# A nanobody against the chemotaxis methyltransferase CheR

Target, CheR from Burkholderiaceae (possibly a single domain): MLWTDRNVEADAERWRILVVDDNAASAEGLAAALSADGCDARYVLSGVDALQAIDGWVPHVVVLDISMPEHDGFATARVLRRISPTRNAGIIAFTALGEDYVRSKGLHAGFDGYCQKGNAPGVLVDLISRLVQVH

Starting nanobody, numbered sequentially: EVQLVESGGGLVQAGGSLRLSCAASGSIKPIMQNRWYRQAPGKQRELVASIFFSGSTDYVDSVKGRFTISRDNAENTLYLQMNSLKPEDTAVYYCWDFYGKGSSRVYWGQGTQVTVSS

Predicted complex (target, then binder):
């Protein structure tokens, strides 16, 4: 489900997707699935690592777990919205948490949408496709 | 590489129907998204309908309820069923494919003319 009307310009290049999730198997598995579908997908295991990963490589979309130690996904999204490289990136919550809870905090934290973990892989791909404008 | 060929256009009376096809050939890859665009004389090309990786669809408001986009992945063919046609639908219709892989990922068809007479 998308919550905003943000449009991310990609100009027919490979979509750069950053997966942020403290669960290594989940993060790696999702990045691998997105890469198999043709994205330039990378993963990191924390919000702090996300800030390092975007140096010299600006994601079109960040797929961001909420429940992370030290800095949760809401805190991470707020930081990404404040820094110039990622201010306009798409940010999708990818979490086991329910949509109502995530939406209540996520809109003001800078999230554009939500995908619950356990959905078919195509659901997330469709959300990304709706955020990214290909001309 | 991929080649897209539209067909099914023609002349039709207002209120009538047409079904457009877009056959893809060549080095077929997983499709991230397909679209139909149209361009009326003297106007900018506009998006009409999209179908996404999962099969979900989206339409411009002026065609909702009248047009249906669909895809046959086994035949590598995209369709646009156009019902209740209006003179305002007169345009050249183009298919557009986006693939997730390869050096060129966006492909356009050459277009098919749809003319709706009053």
């Amino acid at each position: 489900m998308l919550w905003t009307d943000r449009n991310v310009e990609a100009d027919a290049e490979r979509w750069r997707i950053l997966v942020v999730d403290d669960n290594a198997a989940s993060a790696e598995g999702l990045a691998a699935a997105l890469s198999a579908d043709g994205c330039d997908a990378r993963y990191v295991l924390s919000g702090v690592d996300a800030l390092q990963a975007i140096d010299g490589w600006v994601p079109h979309v960040v797929v961001l777990d909420i429940s992370m130690p030290e800095h949760d996904g809401f805190a991470t999204a707020r930081v990404l919205r404040r820094i110039s490289p990622t201010r306009n990136a798409g940010i999708i919550a990818f979490t086991a948490l329910g949509e109502d809870y995530v939406r209540s905090k996520g809109l003001h934290a800078g999230f554009d949408g939500y995908c619950q973990k356990g959905n078919a892989p195509g659901v997330l791909v469709d959300l990304i496709s709706r955020l990214v404008q290909v001309h | 590489e991929v080649q897209l060929v539209e067909s099914g256009g023609g002349l039709v009376q207002a209120g009538g129907s047409l079904r457009l096809s877009c056959a893809a050939s060549g080095s077929i890859k997983p499709i991230m998204q397909n679209r139909w665009y149209r361009q009326a004389p003297g106007k900018q090309r506009e998006l009409v309908a999209s179908i996404f990786f999962s099969g979900s669809t989206d339409y411009v408001d002026s065609v909702k309820g009248r047009f249906t986009i669909s895809r046959d992945n086994a035949e590598n063919t995209l369709y646009l069923q156009m019902n209740s046609l209006k003179p305002e639908d007169t345009a050249v219709y183009y298919c557009w494919d986006f693939y997730g892989k390869g050096s060129s990922r966006v492909y356009w068809g050459q277009g098919t003319q749809v003319t709706v007479s009053s």

All structures and binding effects were predicted from computer models of the interface, and none was measured.

## F52G, S56H and G100A

In the binder's CDR2, F52 lay against target helix residues D126, S129 and R130, and S56 hydrogen-bonded to D126 and R130. G100 in CDR3 grazed the target's D37 and G38. Relative to the parent, here the starting nanobody, the substitutions were predicted to be highly detrimental to binding. No reliable pose emerged. Losing the broad aromatic face of F52 was a plausible cause, though it was not tested alone.

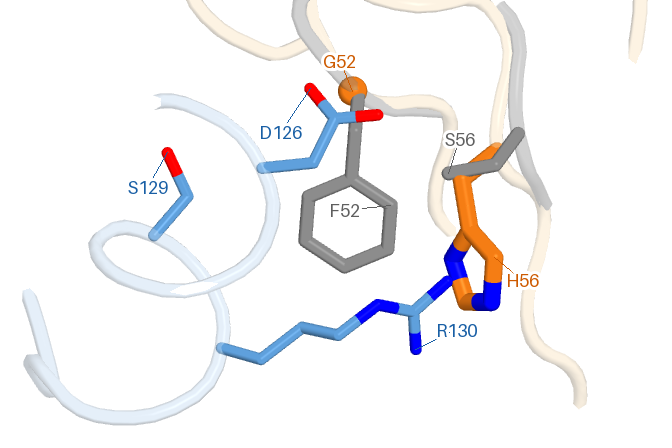
F52G and S56H laid onto the parent's pose near target D126, S129 and R130, with old side chains gray, new ones orange and target residues blue. Dashes in these pictures mark polar contacts in a single prediction; the text follows the consensus of the predictions, so the two can differ.

## M32R, Q33L and F53R

In CDR1, M32 touched the target's W15, and Q33 brushed its S129. F53 covered target G122 and V125, with a backbone hydrogen bond to D126. The computed verdict was strong destabilization of binding. The binder could not be placed with confidence, perhaps because two charged side chains now faced largely nonpolar patches.

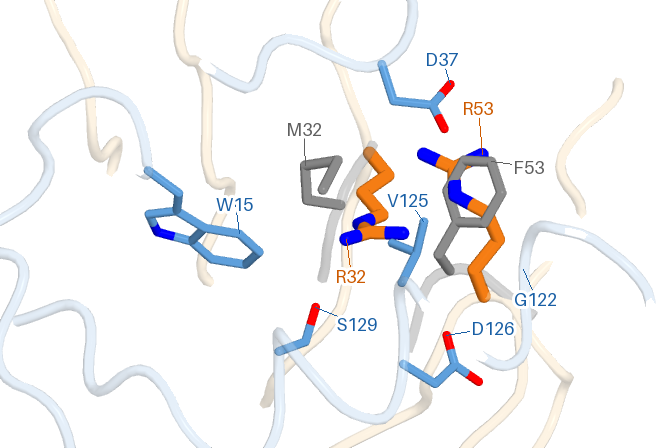
M32R and F53R laid onto the parent's pose near target W15, G122, V125 and D126.

## F53M, F98Y and G100N

F53 rested on the target's G122 and V125, F98 in CDR3 met its W15 and V134, and G100 lay at the edge of its D37 and G38. Under these substitutions, predicted affinity fell. The new contacts were uncertain. Methionine kept the hydrophobicity but lacked a flat ring, and the other two substitutions added polar bulk, so any of them might have disturbed the fit.

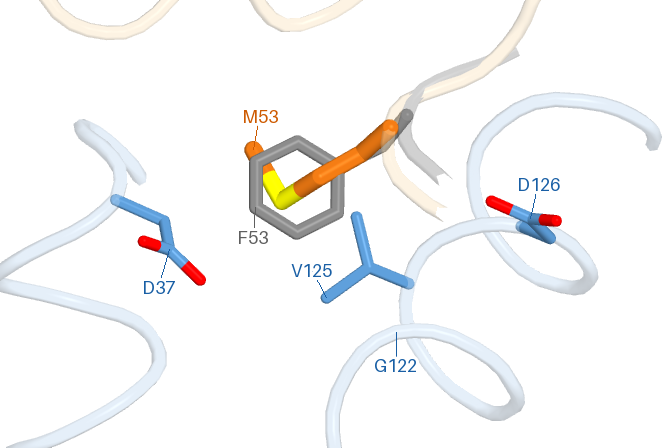
F53M near target D37, G122, V125 and D126.

## F53N, G55S and K101E

Besides F53 on target G122 and V125, this design altered G55, which skimmed target D126, and K101, which touched target G38 and hydrogen-bonded to the backbone of A36. The set was expected to harm binding severely, and it yielded no dependable pose. Asparagine probably covered the nonpolar patch poorly, while glutamate could not donate the lysine's hydrogen bond.

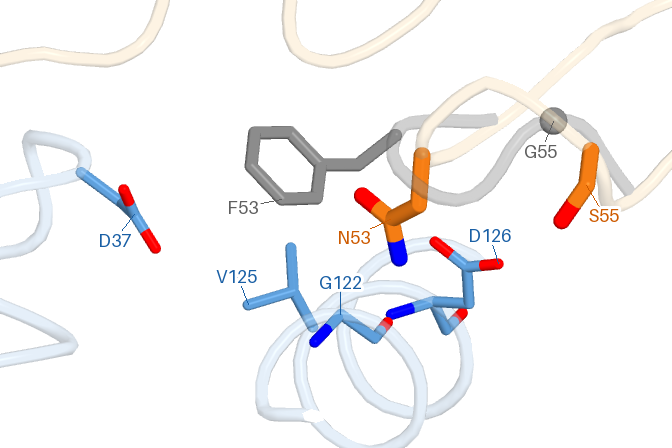
F53N and G55S laid onto the parent's pose near target G122, V125 and D126.

## R35L, F52W and F98Y

The binder's R35 hydrogen-bonded to the backbone of target V134. F52 lay along the target helix at D126, S129 and R130, and F98 contacted target W15 and V134. The design was modelled as strongly destabilizing for binding, and its position was unresolved. The lost hydrogen bond or crowding by either enlarged ring could have been responsible.

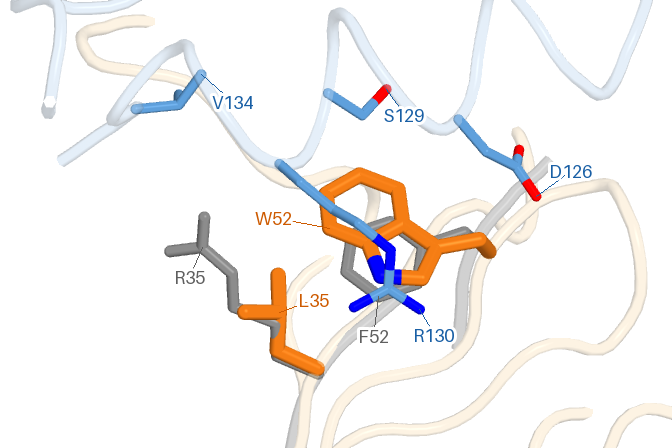
F52W and R35L laid onto the parent's pose near target D126, S129, R130 and V134.

## F98Y, G100D and R105L

Within CDR3, F98 touched target W15 and V134, and G100 grazed target D37 and G38. R105 leaned on target R14 and hydrogen-bonded to the backbone of A12 and E13. Computed affinity dropped sharply, with no trustworthy pose. Aspartate may have been repelled by the target's D37, and leucine could not reproduce the arginine's bonds. F98Y again shared in a loss without being isolated.

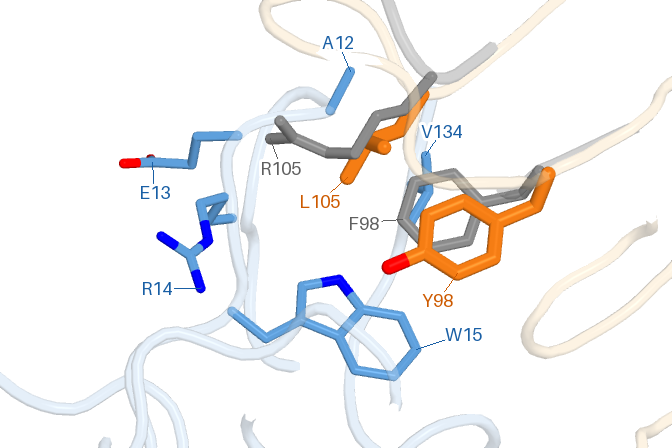
F98Y and R105L laid onto the parent's pose near target A12, E13, R14, W15 and V134.

## M32R, F53L and S54R

M32 contacted target W15, and F53 covered target G122 and V125. S54 sat against the same glycine and hydrogen-bonded to target D126 through both backbone and side chain. The substitutions were predicted to be very damaging to binding, and the complex was poorly defined. Although arginine can pair with aspartate, it was probably too long for the close approach that serine allowed.

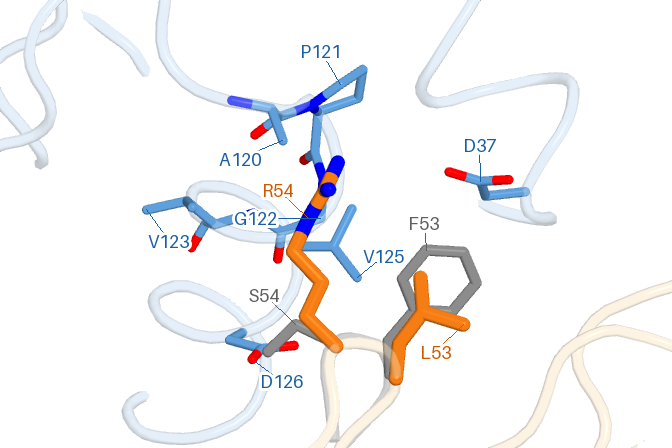
F53L and S54R laid onto the parent's pose near target G122, V123, V125 and D126.

## D58E, F98V and V106A

D58 in CDR2 formed a salt bridge with target R130. F98 contacted target W15 and V134, while V106 only brushed target A12 and V134. The computed verdict was stabilizing for binding, and this design became the parent.

E58 kept the salt bridge, V98 kept both nonpolar partners, and A106 lay lightly against target V134 and H135. The pose shifted, and the binder's S56 lost its hydrogen bond to R130. The smaller side chains may have let CDR3 settle differently along the target loop around W15, but no single substitution could be credited.

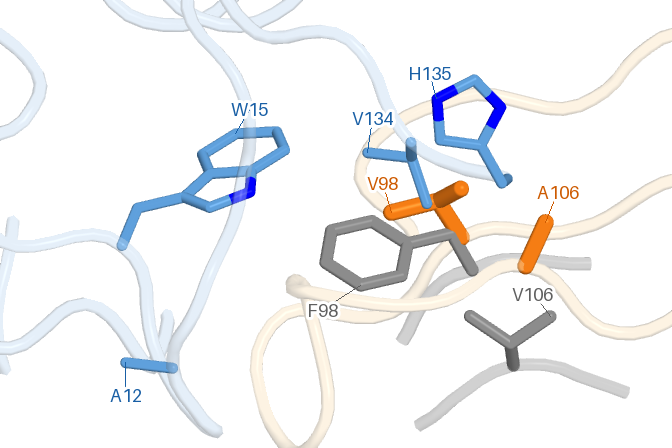
F98V and V106A near target A12, W15, V134 and H135.

## S54R, V98F and G102Y

In the new parent, S54 still touched target G122 and bonded to D126. V98 met target W15 and V134, and G102 grazed target E13. Predicted affinity moved steeply downward, and no credible pose was found. All three substitutions added bulk, suggesting crowding. With S54R and G102Y present, the design did not show what restoring F98 alone would cost.

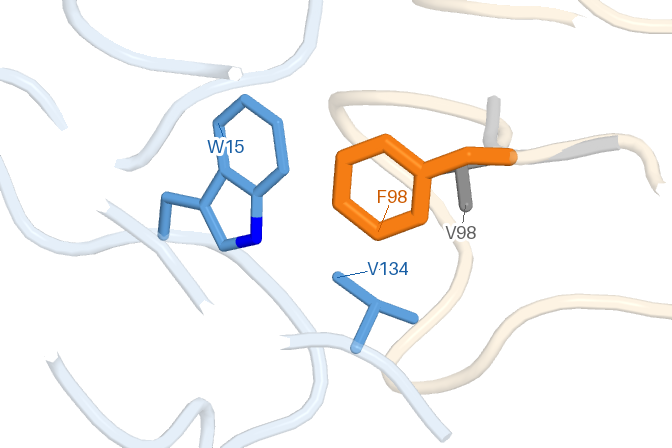
V98F laid onto the parent's pose near target W15 and V134.

## F53I, S54G and S56T

F53 now reached target D37 as well as G122 and V125. S54 hydrogen-bonded to target D126, whereas S56 made only glancing contact with D126 and R130. These CDR2 substitutions were expected to be highly detrimental to binding. The pose was uncertain. A branched side chain may have been a poor replacement for the flat ring, and glycine removed a hydroxyl that had engaged D126.

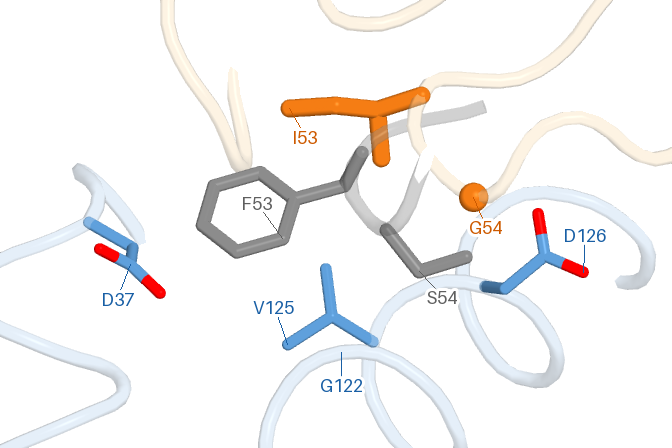
F53I and S54G near target D37, G122, V125 and D126.

## G102A, S103D and R105S

G102 skimmed target E13. S103 formed a backbone-to-backbone hydrogen bond with E13 and both touched and hydrogen-bonded to target W15. R105, since the shift, only brushed target V134 and H135. The modelled effect was a large destabilization of binding, without a reliable pose. Aspartate brought negative charge near E13, and alanine may have restricted a turn that relied on glycine.

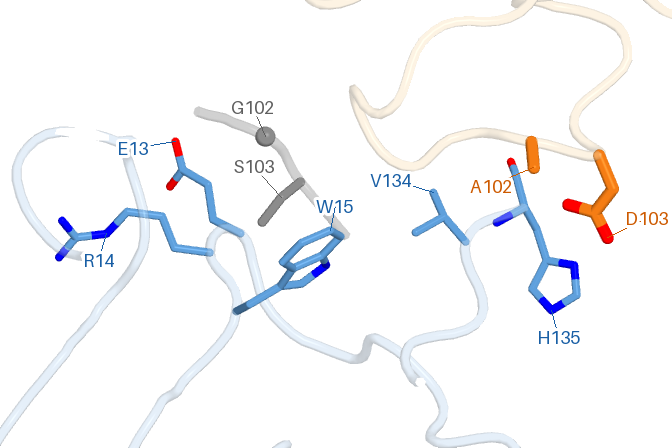
S103D and G102A laid onto the parent's pose near target E13, R14 and W15.

## E58N, V98T and S104R

E58 paired with target R130, and V98 contacted target W15 and V134. S104 nestled against target A10, A12 and E13, hydrogen-bonding to the backbone of A12. Computed affinity declined greatly, and the new contacts could not be established. Each substitution had a plausible cost: asparagine removed the salt bridge's negative charge, threonine put a hydroxyl on a nonpolar patch, and arginine demanded more room.

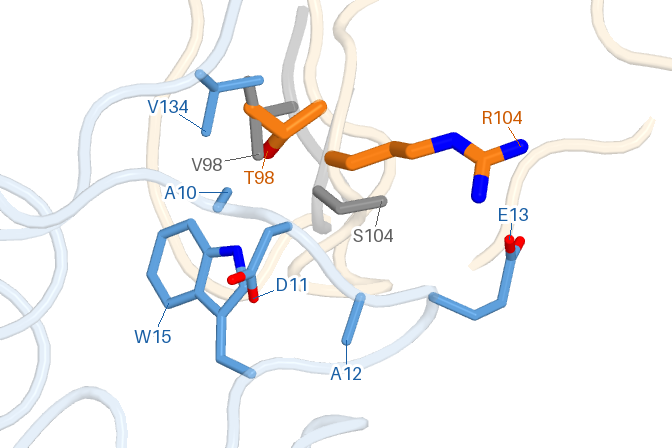
S104R and V98T near target A10, A12, E13, W15 and V134.

## E58D, G100S and S103G

E58 held the salt bridge to target R130, and G100 made only light contact with target R14, D37 and G38. S103 bonded to target E13 and W15. Relative to the parent, the substitutions were predicted to benefit binding, and all three were carried forward.

D58 preserved the salt bridge. S100 formed a backbone-to-backbone hydrogen bond with target W15, touched W15 and C39, and bonded to the backbone of D37. G103 gave up the W15 contacts but kept the backbone bond to E13, and the binder's K101 gained contact with target R14. The gain probably reflected a closer fit of CDR3, with position 100 taking over the hold on W15.

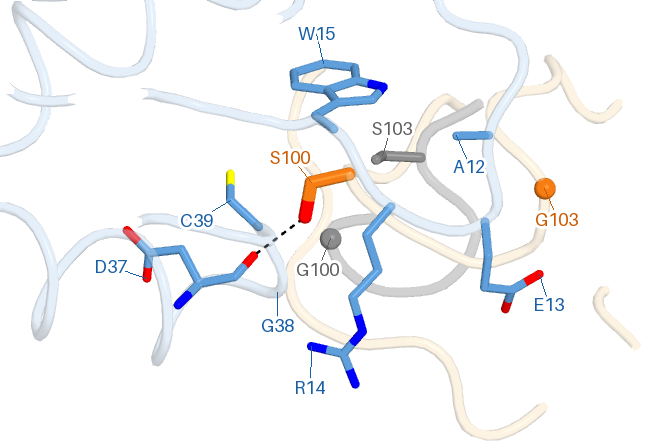
G100S and S103G near target E13, W15, D37 and C39.

## P30R, W96R and S100F

P30 in CDR1 rested on target D37, and W96 in CDR3 on target V134. S100 fitted against target W15 and C39, bonding to the backbone of W15 and D37. The computed verdict was severely destabilizing for binding, and the pose was unresolved. Phenylalanine was probably too large for the serine's niche, while arginine at 96 offered V134 charge in place of an aromatic surface.

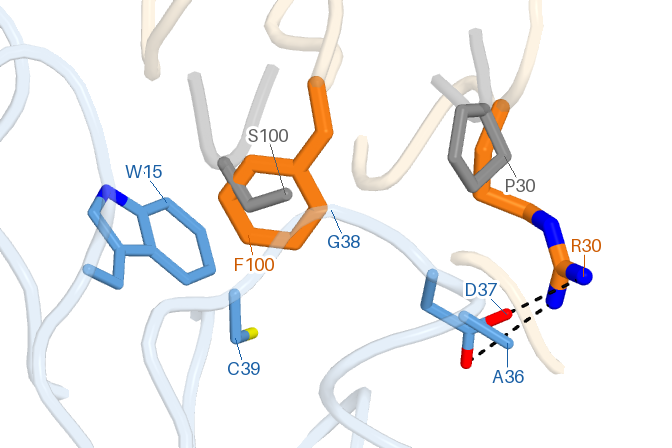
S100F and P30R near target W15, D37, G38 and C39.

## D58E, S100A and K101L

D58 paired with target R130. S100 touched target W15 and C39 and bonded to the backbone of W15 and D37, while K101 lay against target R14 and G38. Predicted affinity moved upward, and the substitutions were kept.

E58 maintained the salt bridge. A100 lost the bond to D37 but retained the backbone pairing with W15 and contacted W15, G38 and C39. L101 touched the same residues as the lysine, while the binder's S56 lost a hydrogen bond to target D126. Snug nonpolar contact and the removal of a positive charge beside R14 may have outweighed the lost bonds. G100A had also appeared in the first design, so its presence alone did not decide the outcome.

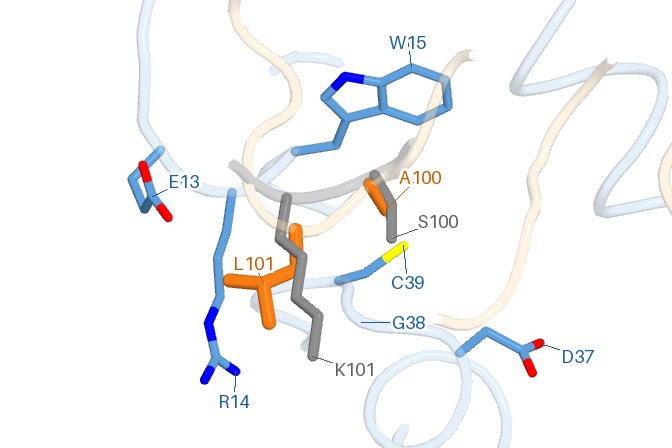
S100A and K101L near target R14, W15, G38 and C39.

## The final design and what the target favors

The last design was the best overall, with a confidently modelled interface and far better predicted binding than the start. It carried D58E, F98V, G100A, K101L, S103G and V106A.

Final sequence: EVQLVESGGGLVQAGGSLRLSCAASGSIKPIMQNRWYRQAPGKQRELVASIFFSGSTEYVDSVKGRFTISRDNAENTLYLQMNSLKPEDTAVYYCWDVYALGGSRAYWGQGTQVTVSS

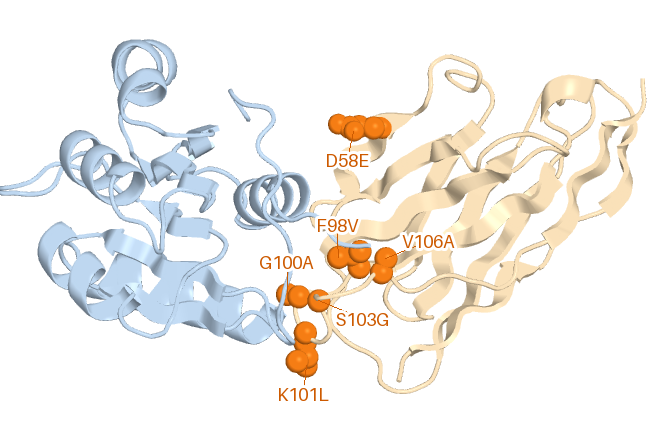
The final complex, with the target pale blue, the binder pale orange and the side chains that differ from the start as orange spheres.

Against the target helix from G122 to R130, the predictions favor phenylalanines at binder positions 52 and 53, a serine at 54 to bond with D126, and an acid at 58 to pair with R130. Both aspartate and glutamate served at 58. Around target W15 and V134, they favor the nonpolar side chains of the binder's M32, W96 and V98.

Along the target loop from A12 to W15, they favor a compact CDR3 that pairs backbone with backbone: alanine or serine at 100, glycines at 102 and 103, and serine at 104. Leucine at 101 covers target R14 and G38, and alanine at 106 makes a backbone bond to target H135.

The predictions argue against replacing the CDR2 phenylalanines, putting charge or hydroxyls on the nonpolar patches, adding acids near target E13 or D37, and placing bulky residues at 54, 100, 102 or 104. Because substitutions were always made in groups, these preferences remain inferences from combinations.